Student: What is the target, and where is its site?

Tutor: It is a glycosyl transferase family 28 C-terminal domain-containing protein from Pseudomonadota. The site spans several helices and neighbouring loops.

Student: The target sequence is: MIFVTVGTQLAFDRMVGAVDRWVNAKDTQIIAQVGPTEVRFSNIKYKSFLEQEQLDHIMKNTELVVAHAGMGSILSSLSLGKPIIIMPRKASLGEHRNEHQMATAKRFQNRPGVYVAWDEQQLVELLNRWSISRFDNVDEISNTASTEFIANLKQLIGNTQ

The starting design, an 86-residue minibinder, is: QSEVMKKFNKLVQKYKKKVRKAYRESENKEEFLEQFEFLMGNFLEALDNFIDENDATDEEIDEIESKVLENDGENGYDFFFNLLLQ

Co-folded model of the target and the binder:
Amino acid sequence: MIFVTVGTQLAFDRMVGAVDRWVNAKDTQIIAQVGPTEVRFSNIKYKSFLEQEQLDHIMKNTELVVAHAGMGSILSSLSLGKPIIIMPRKASLGEHRNEHQMATAKRFQNRPGVYVAWDEQQLVELLNRWSISRFDNVDEISNTASTEFIANLKQLIGNTQ
Amino acid sequence: QSEVMKKFNKLVQKYKKKVRKAYRESENKEEFLEQFEFLMGNFLEALDNFIDENDATDEEIDEIESKVLENDGENGYDFFFNLLLQ
């Protein structure tokens, strides 16, 4: 299953539309959080806004995240050991006020588990590569971070009141 | 300090208060850990929305991202550990 998210504040129909067209006639299940958009998508399951309990359930079954290049989305996916394709919004297309998502994408582009699609054609290429098992690069992402994180939290909480 | 950075600091204080409340109200360590993981996920989603909602300069976004990541904070959780130490 693929989870697609644009956050909840701004639509990103260029990205979501590319995924919607890509999944046509495929067996891949897609669930998307599409933000405040009036566009209707034909091939995906979507809502404008997902509650955190819904997100937690969806992420358990997620094999790939596709998201806008937001720091919170990137860190949330990586903290759960999920590979992520990010696509930056472009101010030149009226998708954001400035080009800060381009800079964020550059900051994260070399991190294990992060794949950057600079446009729709690259997004489709990455989705096709992911759908073909010989190029799926998932194995290095989820090694022990959550165990050490839980251990660190337990140590901190163990302090006397 | 810019208005964006003041709003970011308010967002951080909001989540620090939520973590402290969860610590006081939890009956045991397991309940607190569950609440802390939910609050961390909520903070990361709120961070995305904050950056999209505000007209931050590239320098302000770099400062915010640096504060969240810290030296070794690849998953952003190091930022919240300081809440429990202060």
């Amino acid at each position: 299953m693929i989870f697609v998210t644009v956050g909840t504040q701004l639509a990103f129909d260029r990205m979501v539309g590319a995924v919607d067209r890509w999944v046509n006639a495929k067996d891949t299940q897609i669930i998307a959080q599409v933000g405040p958009t009036e566009v209707r998508f034909s091939n995906i399951k979507y809502k404008s806004f997902l509650e955190q309990e819904q997100l937690d359930h969806i992420m358990k079954n997620t094999e790939l995240v596709v998201a806008h290049a937001g720091m919170g989305s990137i860190l949330s996916s990586l903290s759960l050991g999920k590979p992520i394709i990010i696509m930056p919004r472009k101010a030149s297309l009226g998708e954001h006020r400035n080009e800060h998502q381009m800079a964020t994408a550059k900051r994260f582009q070399n991190r294990p588990g992060v794949y950057v699609a600079w446009d729709e054609q690259q997004l489709v290429e990455l989705l096709n590569r992911w759908s073909i098992s010989r190029f799926d690069n998932v194995d290095e992402i989820s090694n022990t971070a959550s165990t050490e994180f839980i251990a660190n939290l337990k140590q901190l909480i163990g302090n006397t009141q | 300090q810019s208005e964006v950075m003041k709003k970011f600091n308010k967002l951080v204080q909001k989540y620090k208060k939520k973590v402290r409340k969860a610590y006081r109200e939890s009956e045991n360590k397991e309940e607190f850990l569950e609440q802390f993981e939910f609050l961390m996920g909520n903070f990361l989603e709120a961070l995305d929305n904050f950056i999209d909602e505000n007209d931050a300069t590239d320098e302000e976004i770099d400062e915010i991202e640096s504060k969240v990541l810290e030296n070794d904070g690849e998953n952003g959780y190091d930022f919240f550990f300081n809440l429990l130490l202060q």

Tutor: Every structure here, like every gain, loss or tie, is computed rather than measured. Each candidate mutates the current lead, and its mutations carry forward only if it does better.

Student: Which way does binding move with L69Q and N75E?

Tutor: Downward, in the prediction. Binder Leu69, in helix 3, originally rests against target Met71, Leu75 and Phe108, while the binder's loop residue Asn75 has no steady partner. The candidate cannot be placed reliably, so no new contacts explain the drop.

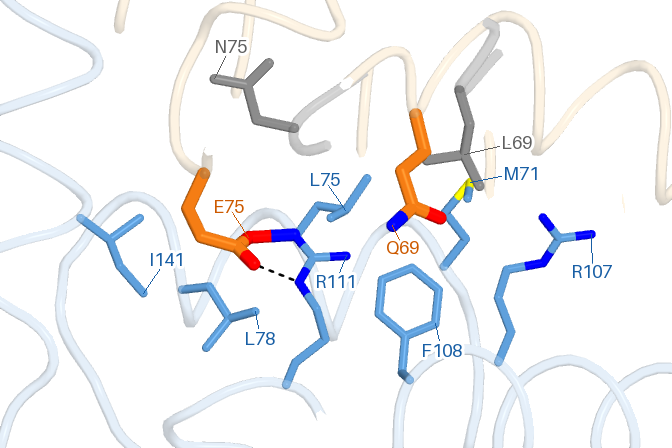
L69Q and N75E near target Met71, Leu75 and Phe108, with old side chains gray, new ones orange and target residues blue. Only one of the repeated predictions is pictured each time, with dashes for its possible hydrogen bonds; the description keeps to bonds found in a majority of the models.

Student: Briefly, what do L69Q and F81M do?

Tutor: They leave predicted binding about as is. Binder Gln69 trades hydrophobic packing for a hydrogen bond to target Arg107. In helix 4, binder Met81 keeps the phenylalanine's target partners, Phe149, Asn152, Leu153 and Leu156.

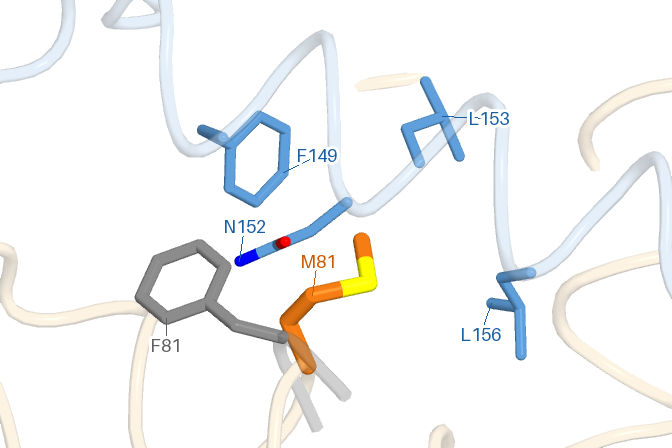
F81M with target Phe149, Asn152, Leu153 and Leu156.

Student: Would F38M with L85D improve on the current lead?

Tutor: No, a predicted setback. Binder position 38, in helix 2, loses only a glancing contact. Binder Asp85, in helix 4, still meets target Leu156, but a carboxylate probably suits that greasy partner less than leucine does.

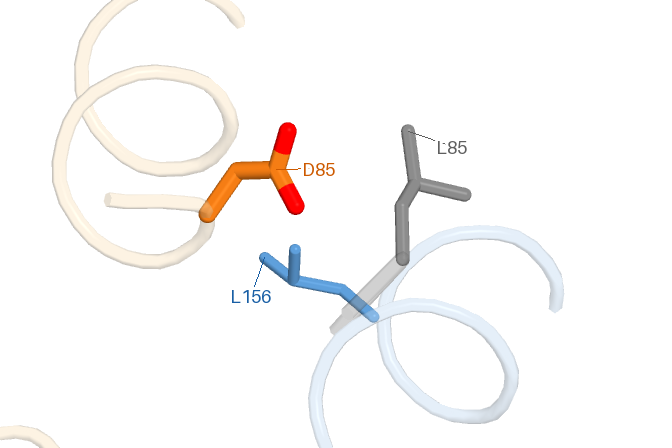
L85D beside target Leu156.

Student: Is E45Q with I61F stronger, weaker or unchanged?

Tutor: Far stronger, as modelled, and it becomes the current lead. In helix 2, binder Glu45 only grazed the target, whereas Gln45 hydrogen-bonds to target Gln33. In helix 3, binder Phe61 keeps isoleucine's contact with target His100, which gains a hydrogen bond from binder Asp58. Either the neutral amide or the broader ring could be responsible.

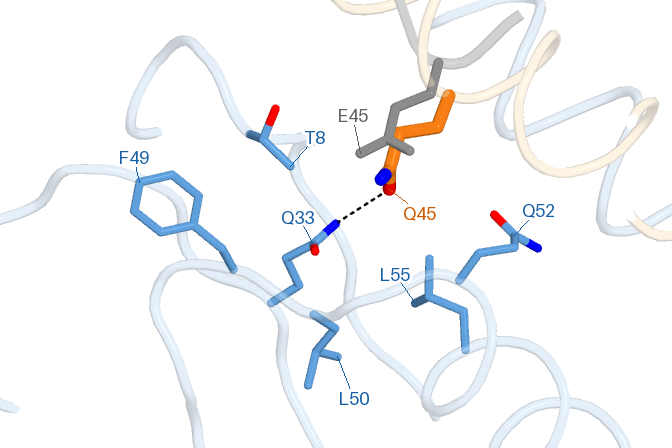
E45Q among target Thr8, Gln33, Gln52 and Leu55.

Student: In which direction do L44M and N75I take binding?

Tutor: Downward: computed binding deteriorates. In helix 2, binder Met44 keeps leucine's contacts with target Gly72, Leu75 and Ser76, and binder Ile75 newly reaches target Leu75. However, binder Leu47 leaves target Met71, so the added packing may come at a neighbour's expense.

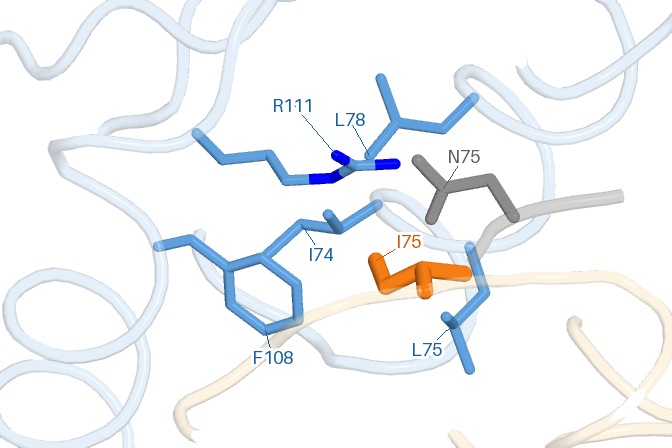
N75I near target Leu75, Leu78 and Phe108.

Student: How do Y23W and G41L change binding?

Tutor: They boost predicted binding, and both join the current lead. Neither old residue made much contact. Now binder Trp23, in helix 1, lies against target Leu153 and Ile157, and binder Leu41, in helix 2, against target Ser76 and Leu80. Both plausibly bury more hydrophobic surface, though their effects cannot be separated.

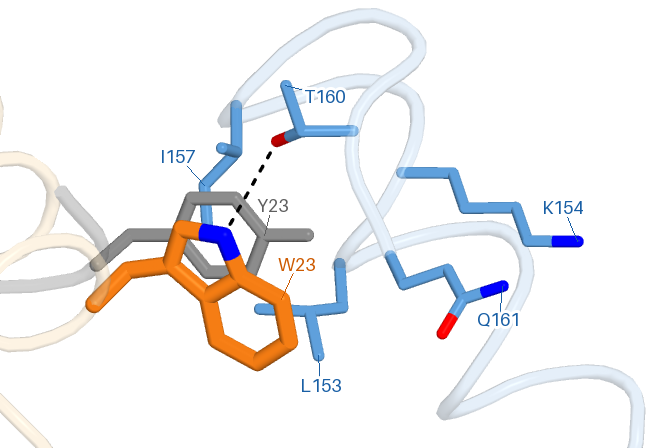
Y23W beside target Leu153, Lys154 and Ile157.

Student: Would switching to M40H with Y77L help?

Tutor: No, the prediction is a setback. In helix 2, binder Met40 sat against target Ser79, which the more polar histidine only brushes. In helix 4, binder Tyr77 covered target Ile141 and Phe149, while leucine finds no steady partner. Either loss might matter.

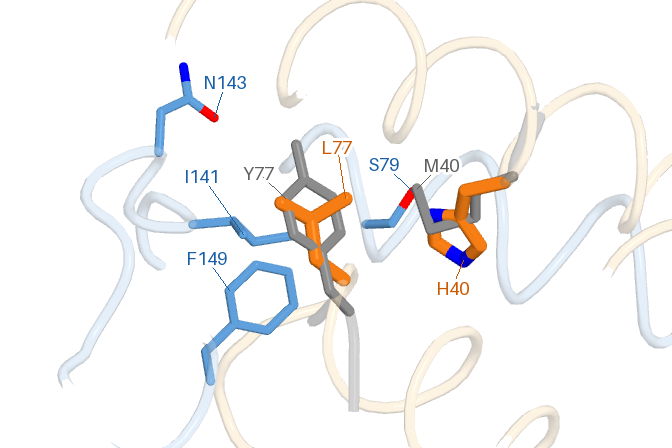
Y77L and M40H with target Ser79, Ile141 and Phe149.

Student: Where do N75G and Y77K belong: stronger, weaker or no change?

Tutor: No real change in expected binding. Binder position 75 stays marginal, and binder Lys77 gives up the tyrosine's packing. That ring therefore seems dispensable, which casts suspicion on M40H in the previous candidate without proving anything.

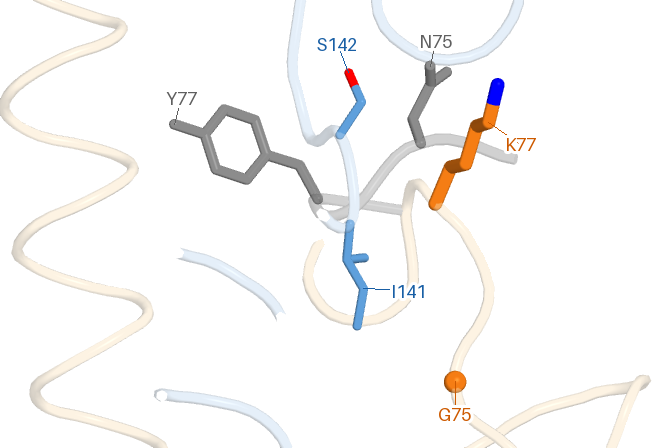
Y77K and N75G near target Ile141 and Ser142.

Student: Does binding move up or down with A56R and G76M?

Tutor: Steeply down, by prediction. Both binder loop positions previously just skimmed the target. Binder Arg56 now brings positive charge near target Arg97, suggesting repulsion. Binder Met76 gains little contact and may cost the loop glycine's flexibility.

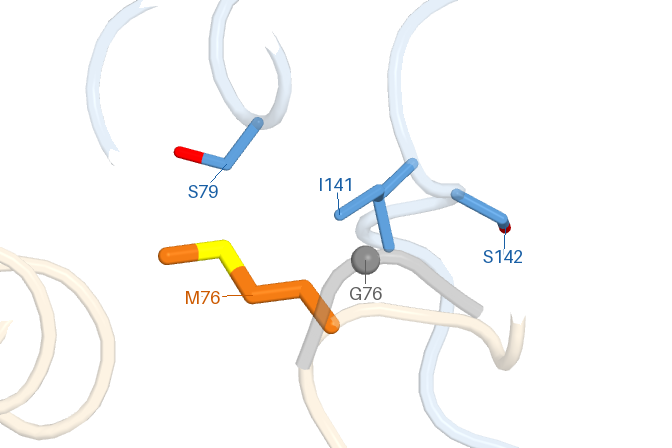
G76M near target Ser79, Ile141 and Ser142.

Student: What is the effect of N42M with Y77K?

Tutor: Modelled binding stays about the same. In helix 2, binder Met42 touches target Gln52 as asparagine did. Binder Lys77 keeps target Ile141 but loses Phe149, again suggesting that the tyrosine is optional.

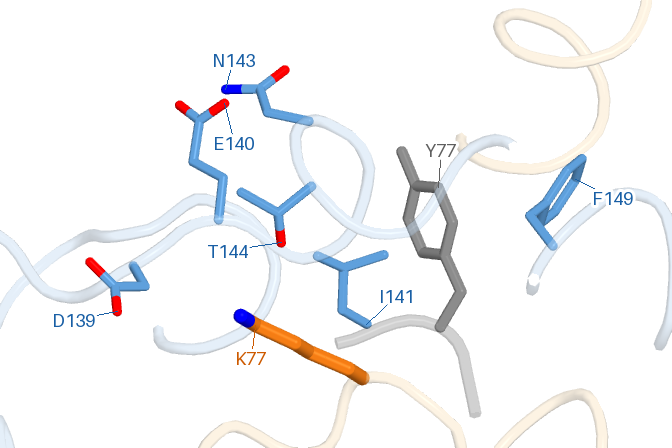
Y77K with target Ile141, Asn143 and Phe149.

Student: Would R20M with D52W make a better lead?

Tutor: No, a computed step back. In helix 1, binder Met20 touches target Thr160 but lacks arginine's hydrogen bond to the backbone of target Leu156. In helix 2, binder Trp52 adds packing but forfeits aspartate's salt bridge to target Arg89 and hydrogen bond to target His96. Bulk seems a poor substitute for those polar links.

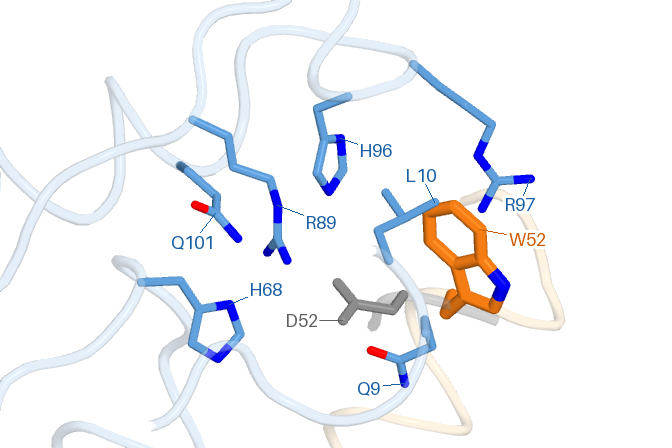
D52W among target Gln9, Arg89, His96 and Arg97.

Student: How would you class N49S with L69K?

Tutor: As a weaker predicted binder. In helix 2, binder Ser49 keeps asparagine's hydrogen bond to the target's Thr8 side chain but loses the backbone one. Binder Lys69 loses target Met71 and Leu75 and sits near target Arg107, where like charges probably repel.

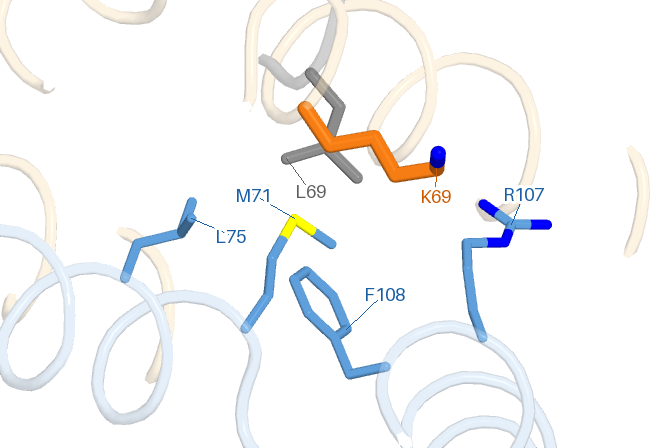
L69K with target Met71, Leu75, Arg107 and Phe108.

Student: Which way do V19D and D48E send binding?

Tutor: Far downward in the prediction, and the binder shifts position. Binder Asp48, in helix 2, hydrogen-bonds to the backbone of target Met71, Gly72 and Ser73. The longer glutamate keeps only Ser73 of these, suggesting a poor fit. In helix 1, binder Asp19 also loses valine's contact with target Leu156, so either mutation may contribute.

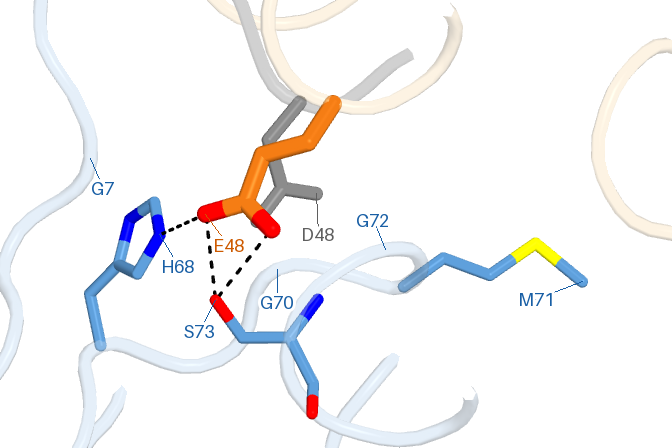
D48E beside target His68, Met71, Gly72 and Ser73.

Student: What about V68T and F79N?

Tutor: They erode computed binding. In helix 3, binder Thr68 still meets target Met71, but brings a hydroxyl to a nonpolar contact. In helix 4, binder Asn79 loses phenylalanine's hold on target Leu75. This patch appears to prefer hydrophobic partners.

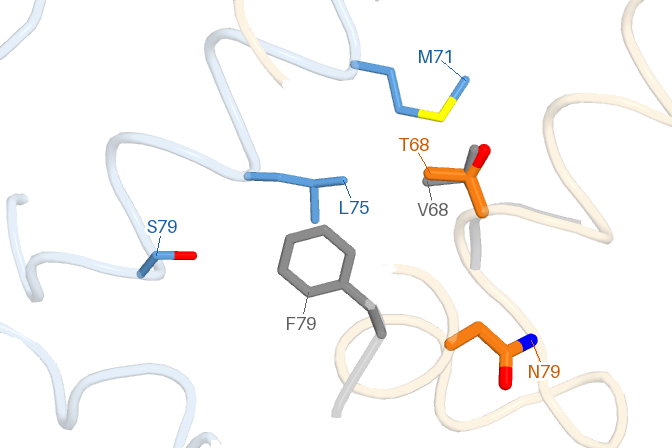
V68T and F79N with target Met71, Leu75 and Ser79.

Student: Would adopting N42S and F61Y be an improvement?

Tutor: No, a modelled setback. Binder Ser42 still contacts target Gln52. Binder Phe61 touches target Met71 and His100 in the current lead, whereas tyrosine keeps only His100. Its hydroxyl may displace the ring, though the serine could also matter.

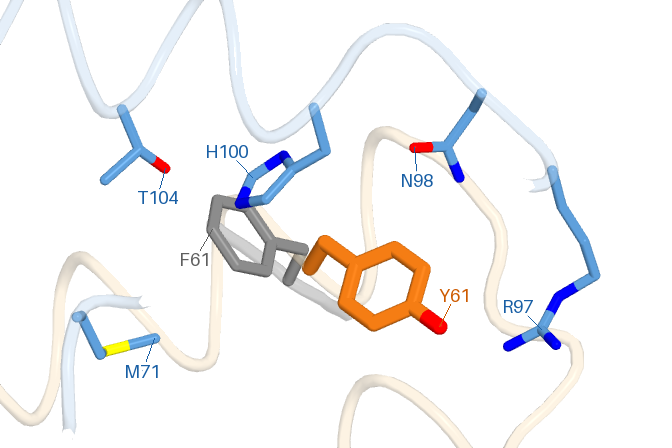
F61Y near target Met71, His100 and Thr104.

Student: Stronger, weaker or no change for L47M with L69F?

Tutor: Far weaker, as predicted. In helix 2, binder Met47 makes fuller contact with target Met71, and binder Phe69 keeps all of leucine's partners. Binder Asp48 loses its hydrogen bond to target His68, and binder Gln45 leaves target Leu55. Crowding is possible, but the contacts do not readily explain so large a drop.

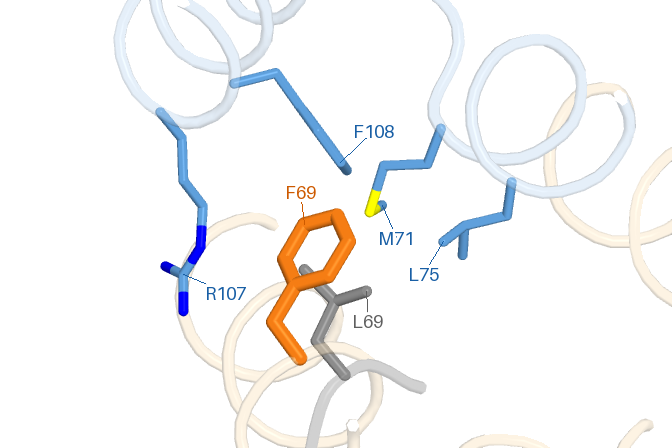
L69F with target Met71, Leu75, Arg107 and Phe108.

Student: Which design comes out best overall?

Tutor: The one carrying Y23W, G41L, E45Q and I61F, with a confidently modelled interface and far better predicted binding than the start. Its sequence is: QSEVMKKFNKLVQKYKKKVRKAWRESENKEEFLEQFEFLMLNFLQALDNFIDENDATDEEFDEIESKVLENDGENGYDFFFNLLLQ

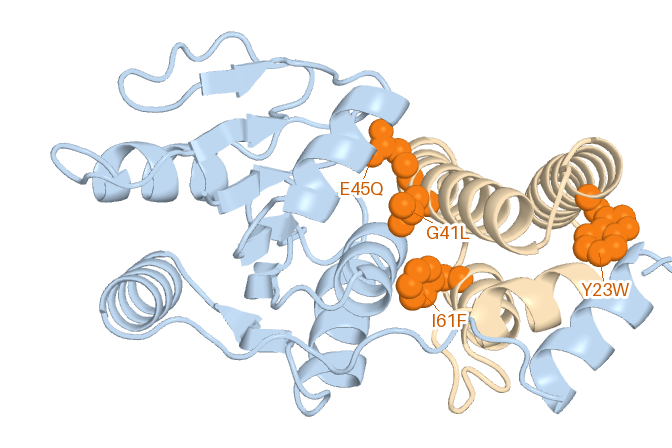
The whole final complex, with the target pale blue, the binder pale orange and the side chains from Y23W, G41L, E45Q and I61F as orange spheres.

Student: So what does this target want from a binder?

Tutor: The predictions favor precise polar contacts from helix 2: binder Asp48 against the backbone of target Met71 to Ser73, binder Asn49 at target Thr8, and binder Asp52 at target Arg89 and His96.

Around these, they favor well-fitted hydrophobic side chains. Binder Phe61, Val68, Leu69 and Phe79 cover the target's Met71 and Leu75 patch, and binder Leu41 reaches target Leu80. Binder Val19, Trp23, Phe81 and Leu85 line the target helix bearing Leu153 and Leu156. Neutral binder Gln45 accompanies the largest gain, though in the final model it rests on target Leu55 instead of bonding to Gln33. Binder positions 42 and 81 appear to accept methionine, and 77 lysine.

The predictions disfavor positive charge near target Arg97 or Arg107, carboxylates facing target Leu156, and extra bulk at binder positions 48, 52 and 69. Because the mutations come in pairs, each single-position preference remains an inference.